Nanobody design against a DUF1330 domain-containing protein

The site on this DUF1330 domain-containing protein from Alphaproteobacteria posed a problem of fit. It was mostly helical, with small alanine and glycine residues among bulkier hydrocarbon side chains and charged groups nearby, so a binder had to cover uneven nonpolar ground while accommodating its polar neighbours. All structures and binding effects described here were computed rather than measured.

Target sequence: MVVHFIARLNNIDADAMQGYQQPTAASITAFNGRYLTNSNTITTLEGKPDCQRVVLLEFPDKKQAMDWYKSRLYAPLLAQRIGATDSHFILVE

Starting nanobody: EVQLVESGGGVVQPGGSLRLSCVASRITVSEVIMAWYRQTPGNQRDWLATILWNGFTAYADSVKGRFTVSRDNAKNTVYLQMNSLRPEDTALYYCRDNLWGYWGQGTLVTVSS

Folding the sequences together gives this model.
């Protein structure tokens, strides 16, 4: 059963995020994941605006999703993202 | 409820050192992402340092080389060792659980002669 990460990113420091995108995309592919969405063009239909960027990732199963998230390959990129943004990051099964 | 309690703040002279502690309850610090922030009056919190579950650490440029984040799993505690303190390091210091998003109460550090 495929699983999804949903990330909502705020307070994005663009200089601090330099170099994040390409190696992160590669790390996701290495664990058989893919991007469904990676957009900073957000229209709020109900409620209040609450994020600058939304990322939706798909993985084949929970094991591969969590293996990617906890991998040594992703670790330095994860630490970069934590410093460069306010992130809300969840896994949906 | 997750609770994070910071301690170790105080008054120190420029060039001095302090070690801050963040004792966690209802989470295990070795299984989550823990981070340190600081805040001056009227400003948003600034990120300082992160420690991941696997021990990987990262630092903001403003503190790299002077501050070290570490943890003691047996005490469920995260530390911030602050060396070569400067007056601009004066702030309220917080730890945060980035997995659950909880903040501690903060501990005040004042660097002045």
């Amino acid at each position: 059963m495929v699983v999804h990460f949903i990330a909502r990113l705020n307070n994005i420091d663009a200089d601090a995020m330099q170099g994040y995108q390409q190696p992160t995309a590669a790390s996701i592919t290495a664990f058989n994941g893919r991007y469904l969405t990676n957009s900073n063009t957000i229209t709020t239909l109900e409620g209040k605006p609450d994020c600058q960027r939304v990322v939706l990732l798909e993985f084949p199963d929970k094991k591969q999703a969590m293996d990617w998230y906890k991998s040594r390959l992703y670790a330095p990129l994860l630490a970069q993202r934590i410093g460069a943004t306010d992130s809300h990051f969840i896994l949906v099964e | 409820e997750v609770q994070l309690v910071e301690s170790g703040g105080g008054v120190v002279q420029p060039g001095g050192s302090l070690r801050l502690s963040c004792v966690a309850s209802r989470i295990t610090v070795s299984e989550v992402i823990m981070a340190w922030y600081r805040q001056t009056p009227g400003n948003q919190r600034d990120w300082l340092a992160t420690i991941l579950w696997n021990g990987f650490t990262a630092y903001a440029d403003s503190v790299k080389g002077r501050f070290t984040v570490s943890r003691d799993n047996a005490k469920n505690t995260v530390y911030l060792q602050m060396n070569s303190l400067r007056p601009e390091d004066t702030a309220l210091y917080y730890c945060r659980d980035n997995l659950w998003g909880y903040w501690g109460q903060g501990t005040l550090v004042t660097v002045s002669s």

Numbering runs sequentially along each chain and follows no antibody scheme. In the starting model, binder CDR2 lay along the target's helical surface from Y69 to I82, while I33 in CDR1 met target L78 and framework W47 covered target G83. Every edit was to the binder, and each design was built on and compared with the current lead, initially this starting nanobody.

The first design, W53F, changed a CDR2 tryptophan that rested against target Y69, K70 and L78. Computed binding was about the same, and the edit was set aside. The phenylalanine reached Y69 and K70 but not L78, suggesting that a smaller ring could do most of the work.

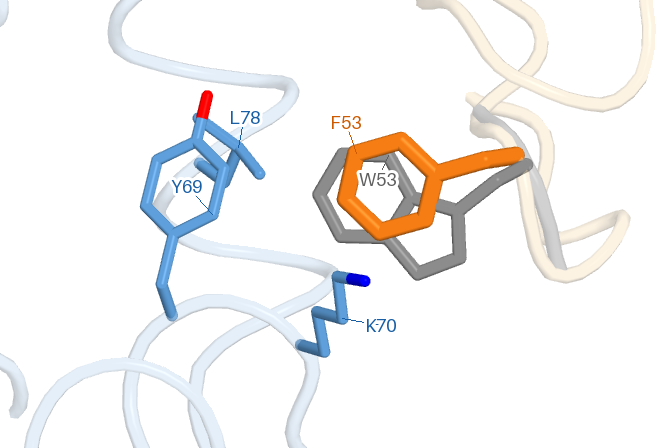
W53F beside target Y69, K70 and L78, with the old side chain gray, the new one orange and target residues blue. Each close-up shows one of several predicted models, with close polar atoms joined by dashes; the description keeps to bonds found in a majority of the models.

N98H replaced a CDR3 asparagine that lay against target I82. Predicted binding was stronger, and this became the current lead. Histidine touched the same residue, but its flat ring may have covered the branched hydrocarbon better than a small amide.

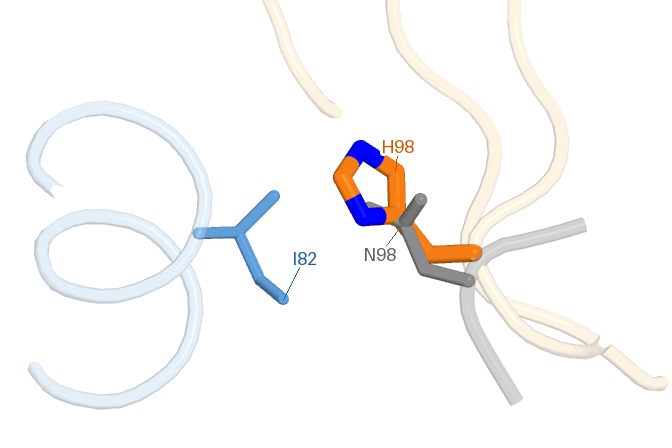
N98H with target I82.

T50W/L52M/H98K altered binder T50 (CDR2) and H98, both on target I82, and L52 (CDR2), on target A75 and L78. Computed binding went down sharply, and no reliable complex emerged. Added bulk, a flexible chain or a charge beside I82 could each have contributed.

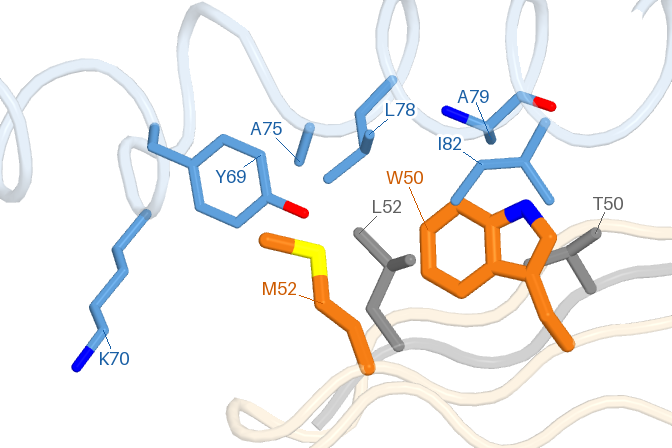
L52M and T50W amid target Y69, K70, A75, L78, A79 and I82.

T50R/W53K/H98N changed those same two partners of target I82, plus the ring against target Y69, K70 and L78. This was predicted to diminish binding greatly, and the nanobody could not be placed with confidence. The design gave up the histidine and brought positive charges to largely nonpolar contacts, a plausible combined cause.

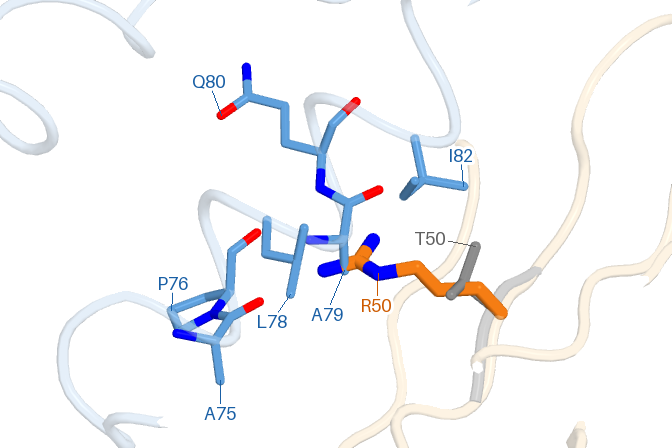
T50R laid onto the earlier design's pose, with target A75, P76, L78, A79, Q80 and I82.

W53F/F56Y/W100Y revisited the tryptophan on target Y69, K70 and L78, and also changed CDR2 F56, then on target A75 and P76, and CDR3 W100, which had no stable partner. Computed binding went up, and all three edits entered the current lead. F53 kept the tryptophan's partners, Y56 reached A79 as well as A75 and P76, and Y100 stayed clear of the target. Broader coverage of the helix may have helped, but no single edit could be credited.

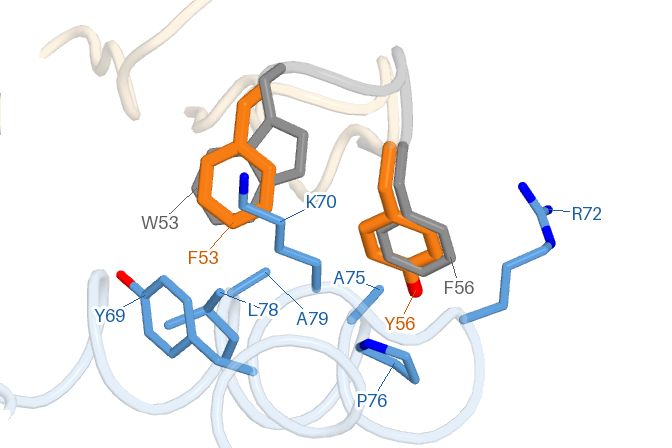
W53F and F56Y with target Y69, K70, R72, A75, P76, L78 and A79.

N54S shortened a CDR2 asparagine that only grazed target K70, S71 and A75. Predicted binding hardly moved, so N54 stayed. Serine made no lasting contact, which implied that those light touches contributed little.

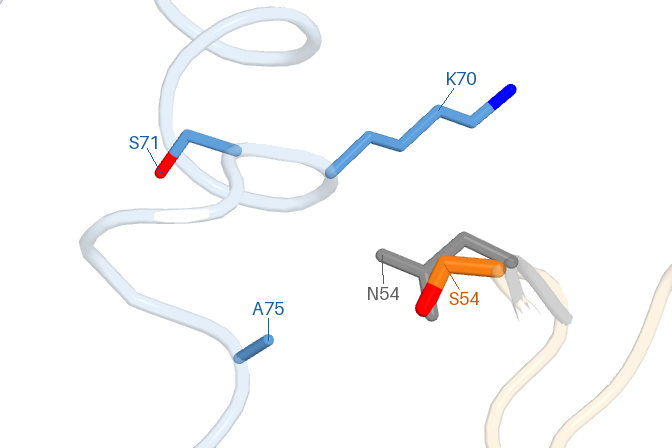
N54S near target K70, S71 and A75.

L52I/N54D/Y56F changed that asparagine together with the leucine on target A75 and L78 and the tyrosine on target A75, P76 and A79. Predicted binding was weaker. I52 lost L78, F56 lost A79, D54 only brushed K70, and binder T50 came off target I82. The loop appeared to sit less snugly, though the responsible edit was not isolated.

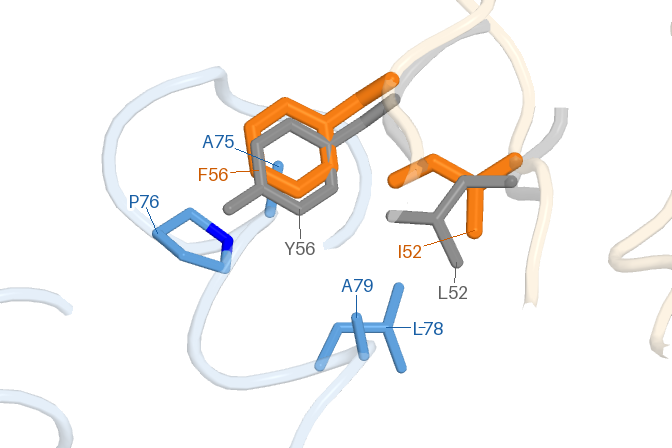
Y56F and L52I against target A75, P76, L78 and A79.

Y56W enlarged the ring covering target A75, P76 and A79. It was expected to hurt binding badly. Tryptophan held A75 and P76 but missed A79, and binder T50 again lost target I82. The wider ring may have shifted the loop on the helix.

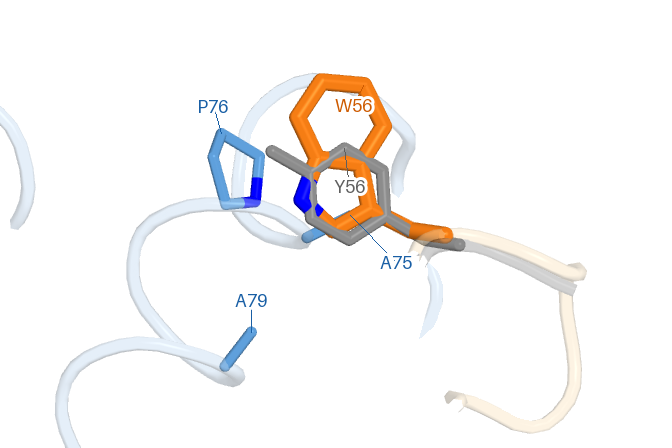
Y56W over target A75, P76 and A79.

R96Y replaced an arginine at the base of CDR3 that formed a salt bridge with D86, on a target strand. Computed binding fell. Tyrosine found no consistent partner, and loss of the charge pair was the likely cost.

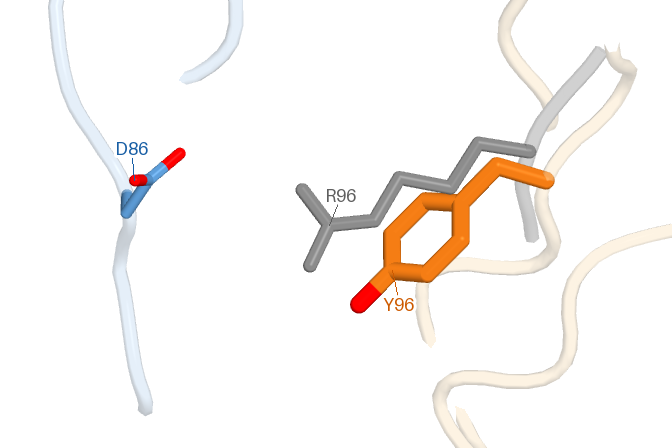
R96Y with target D86.

Y56N put a small amide in place of the ring on target A75, P76 and A79. Predicted binding was much weaker, with no dependable bound arrangement. Asparagine was probably too short and polar to cover the alanine methyl groups and proline ring.

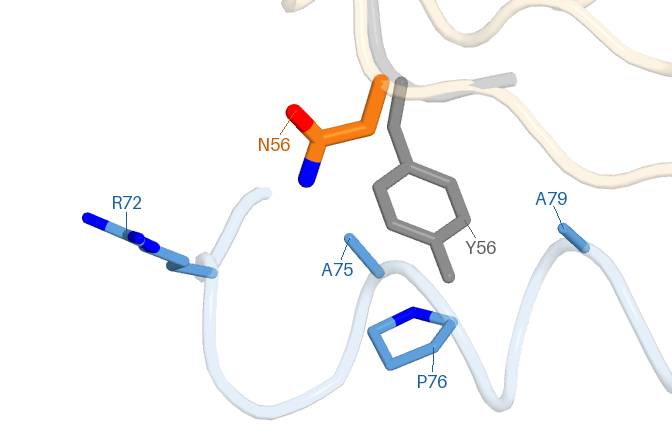
Y56N with target R72, A75, P76 and A79.

L52M exchanged the branched leucine on target A75 and L78 for an unbranched chain of similar size. Computed binding dropped steeply. Methionine touched L78 and A79 instead, and binder F53 lost target L78. Nonpolar character alone seemed insufficient, since leucine's shape may also have helped seat the neighbouring ring.

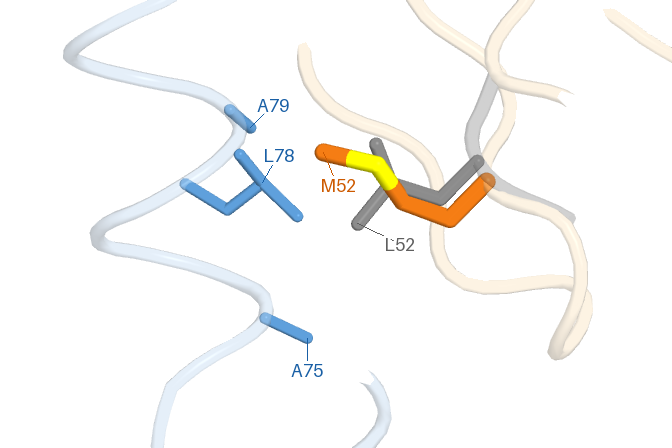
L52M among target A75, L78 and A79.

L52G removed the side chain from that same spot against target A75 and L78. The edit was predicted to diminish binding severely. Glycine had no steady contact, binder I33 and T50 both left target I82, and the salt bridge from binder R96 to target D86 broke. A new hydrogen bond from binder N54 to the target K70 backbone did not compensate. Such widespread losses suggested that leucine helped position the whole interface.

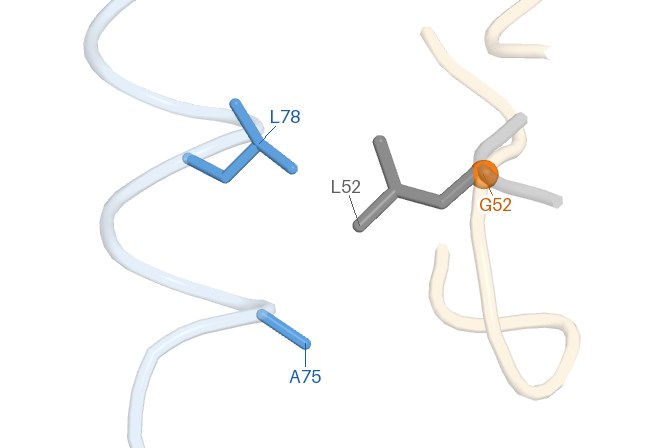
L52G with target A75 and L78.

L52I/F53E/Y56Q changed the CDR2 residues that together covered target Y69, K70, A75, P76, L78 and A79. Predicted binding was far weaker, and the model gave no trustworthy placement. Trading both rings for polar chains probably removed much of the nonpolar contact, although the isoleucine could also have contributed.

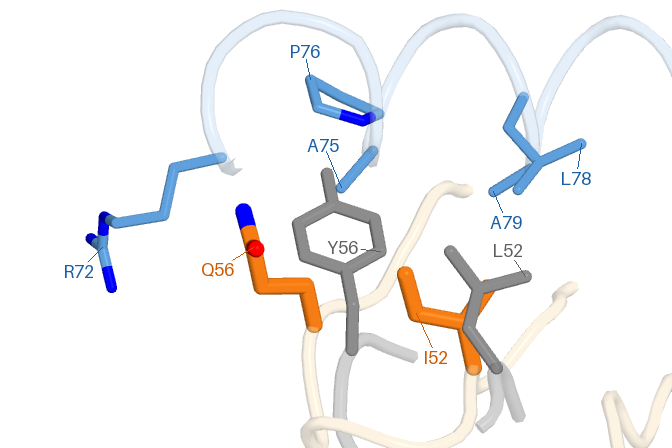
Y56Q and L52I with target R72, A75, P76, L78 and A79.

Y56L substituted an aliphatic side chain for the tyrosine on target A75, P76 and A79. Computed binding went down by a wide margin. Leucine merely skimmed target R72 and A75. Taken with the tryptophan and asparagine results, this pointed to a need for a flat ring of about tyrosine's size.

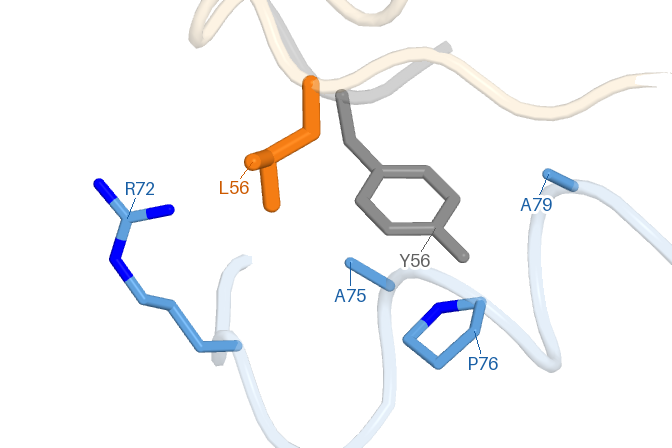
Y56L near target R72, A75, P76 and A79.

N54T introduced a branched side chain where asparagine lightly touched target K70, S71 and A75. Predicted binding was essentially unchanged, and the edit was not kept. Threonine grazed K70 and A75, while binder L52 gained target A79. As with serine, position 54 seemed too peripheral to matter much.

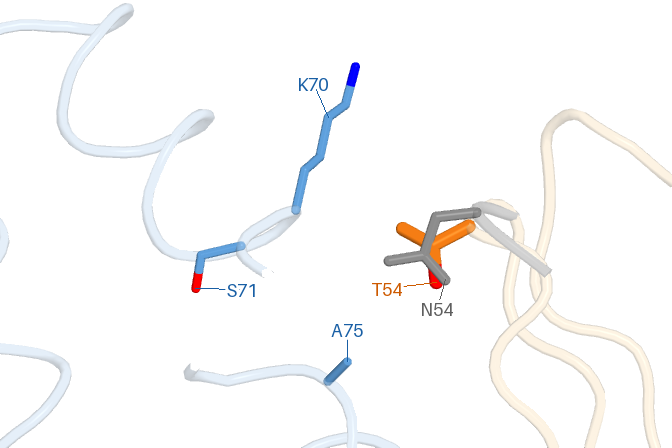
N54T beside target K70, S71 and A75.

T50V swapped a hydroxyl for a methyl on the threonine against target I82. It was predicted to boost binding and joined the current lead. Valine kept I82 and added A79, probably because it offered a wholly nonpolar surface in nearly the same shape.

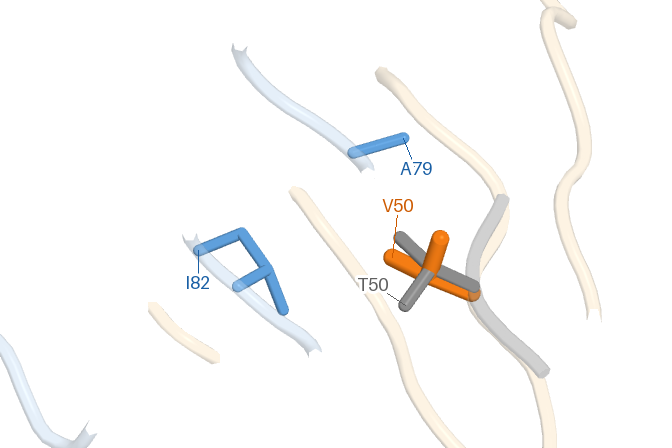
T50V with target A79 and I82.

V50E placed a carboxylate where valine met target A79 and I82. Computed binding went down heavily, so valine remained. Glutamate touched both residues and binder L52 gained target A79, so the contacts alone did not explain the loss. The likely penalty was stripping water from a charge in nonpolar surroundings.

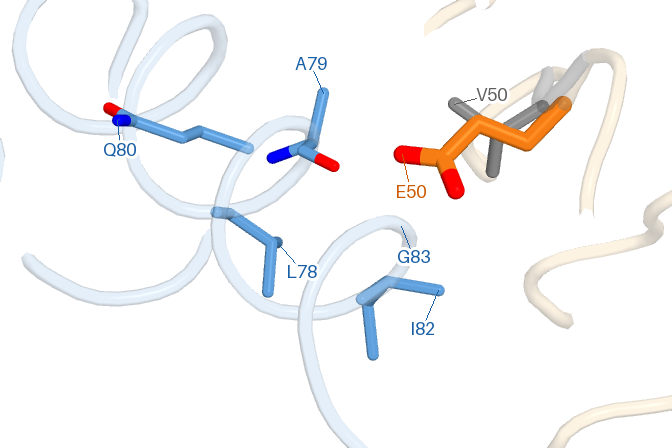
V50E amid target L78, A79, Q80, I82 and G83.

The best design overall carried T50V/W53F/F56Y/N98H/W100Y. Its predicted binding was far stronger than that of the starting nanobody, and its interface was modelled with confidence.

Final nanobody: EVQLVESGGGVVQPGGSLRLSCVASRITVSEVIMAWYRQTPGNQRDWLAVILFNGYTAYADSVKGRFTVSRDNAKNTVYLQMNSLRPEDTALYYCRDHLYGYWGQGTLVTVSS

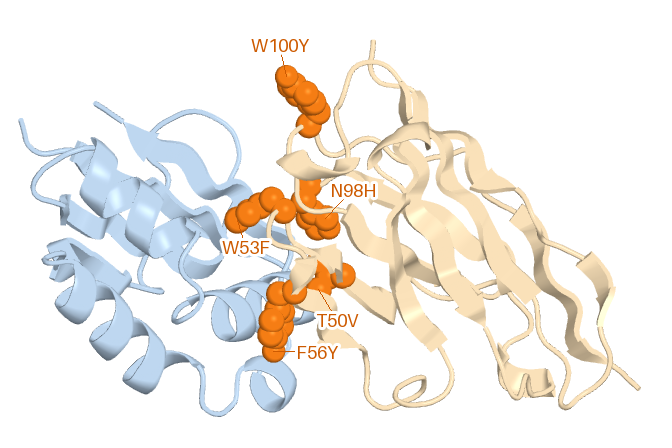
The final complex, with the target pale blue, the binder pale orange and side chains that differ from the start as orange spheres.

The predictions favored close, mostly nonpolar coverage of the target's helical surface. On the binder, that meant leucine at 52 against target A75 and L78, tyrosine at 56 across target A75, P76 and A79, and an aromatic ring at 53 against target Y69, K70 and L78, where phenylalanine and tryptophan performed similarly. Around target I82, they favored compact, nonpolar valine at 50 and histidine over asparagine at 98, with arginine at 96 pairing with target D86. Binder I33 and W47 also contacted the target but were never varied, while position 54 tolerated small, neutral polar residues.

The predictions argued against a charge at 50, removing or straightening the side chain at 52, an oversized ring or a nonaromatic residue at 56, and giving up the salt bridge. Within the nonpolar patch, shape appeared to matter as well as hydrophobicity.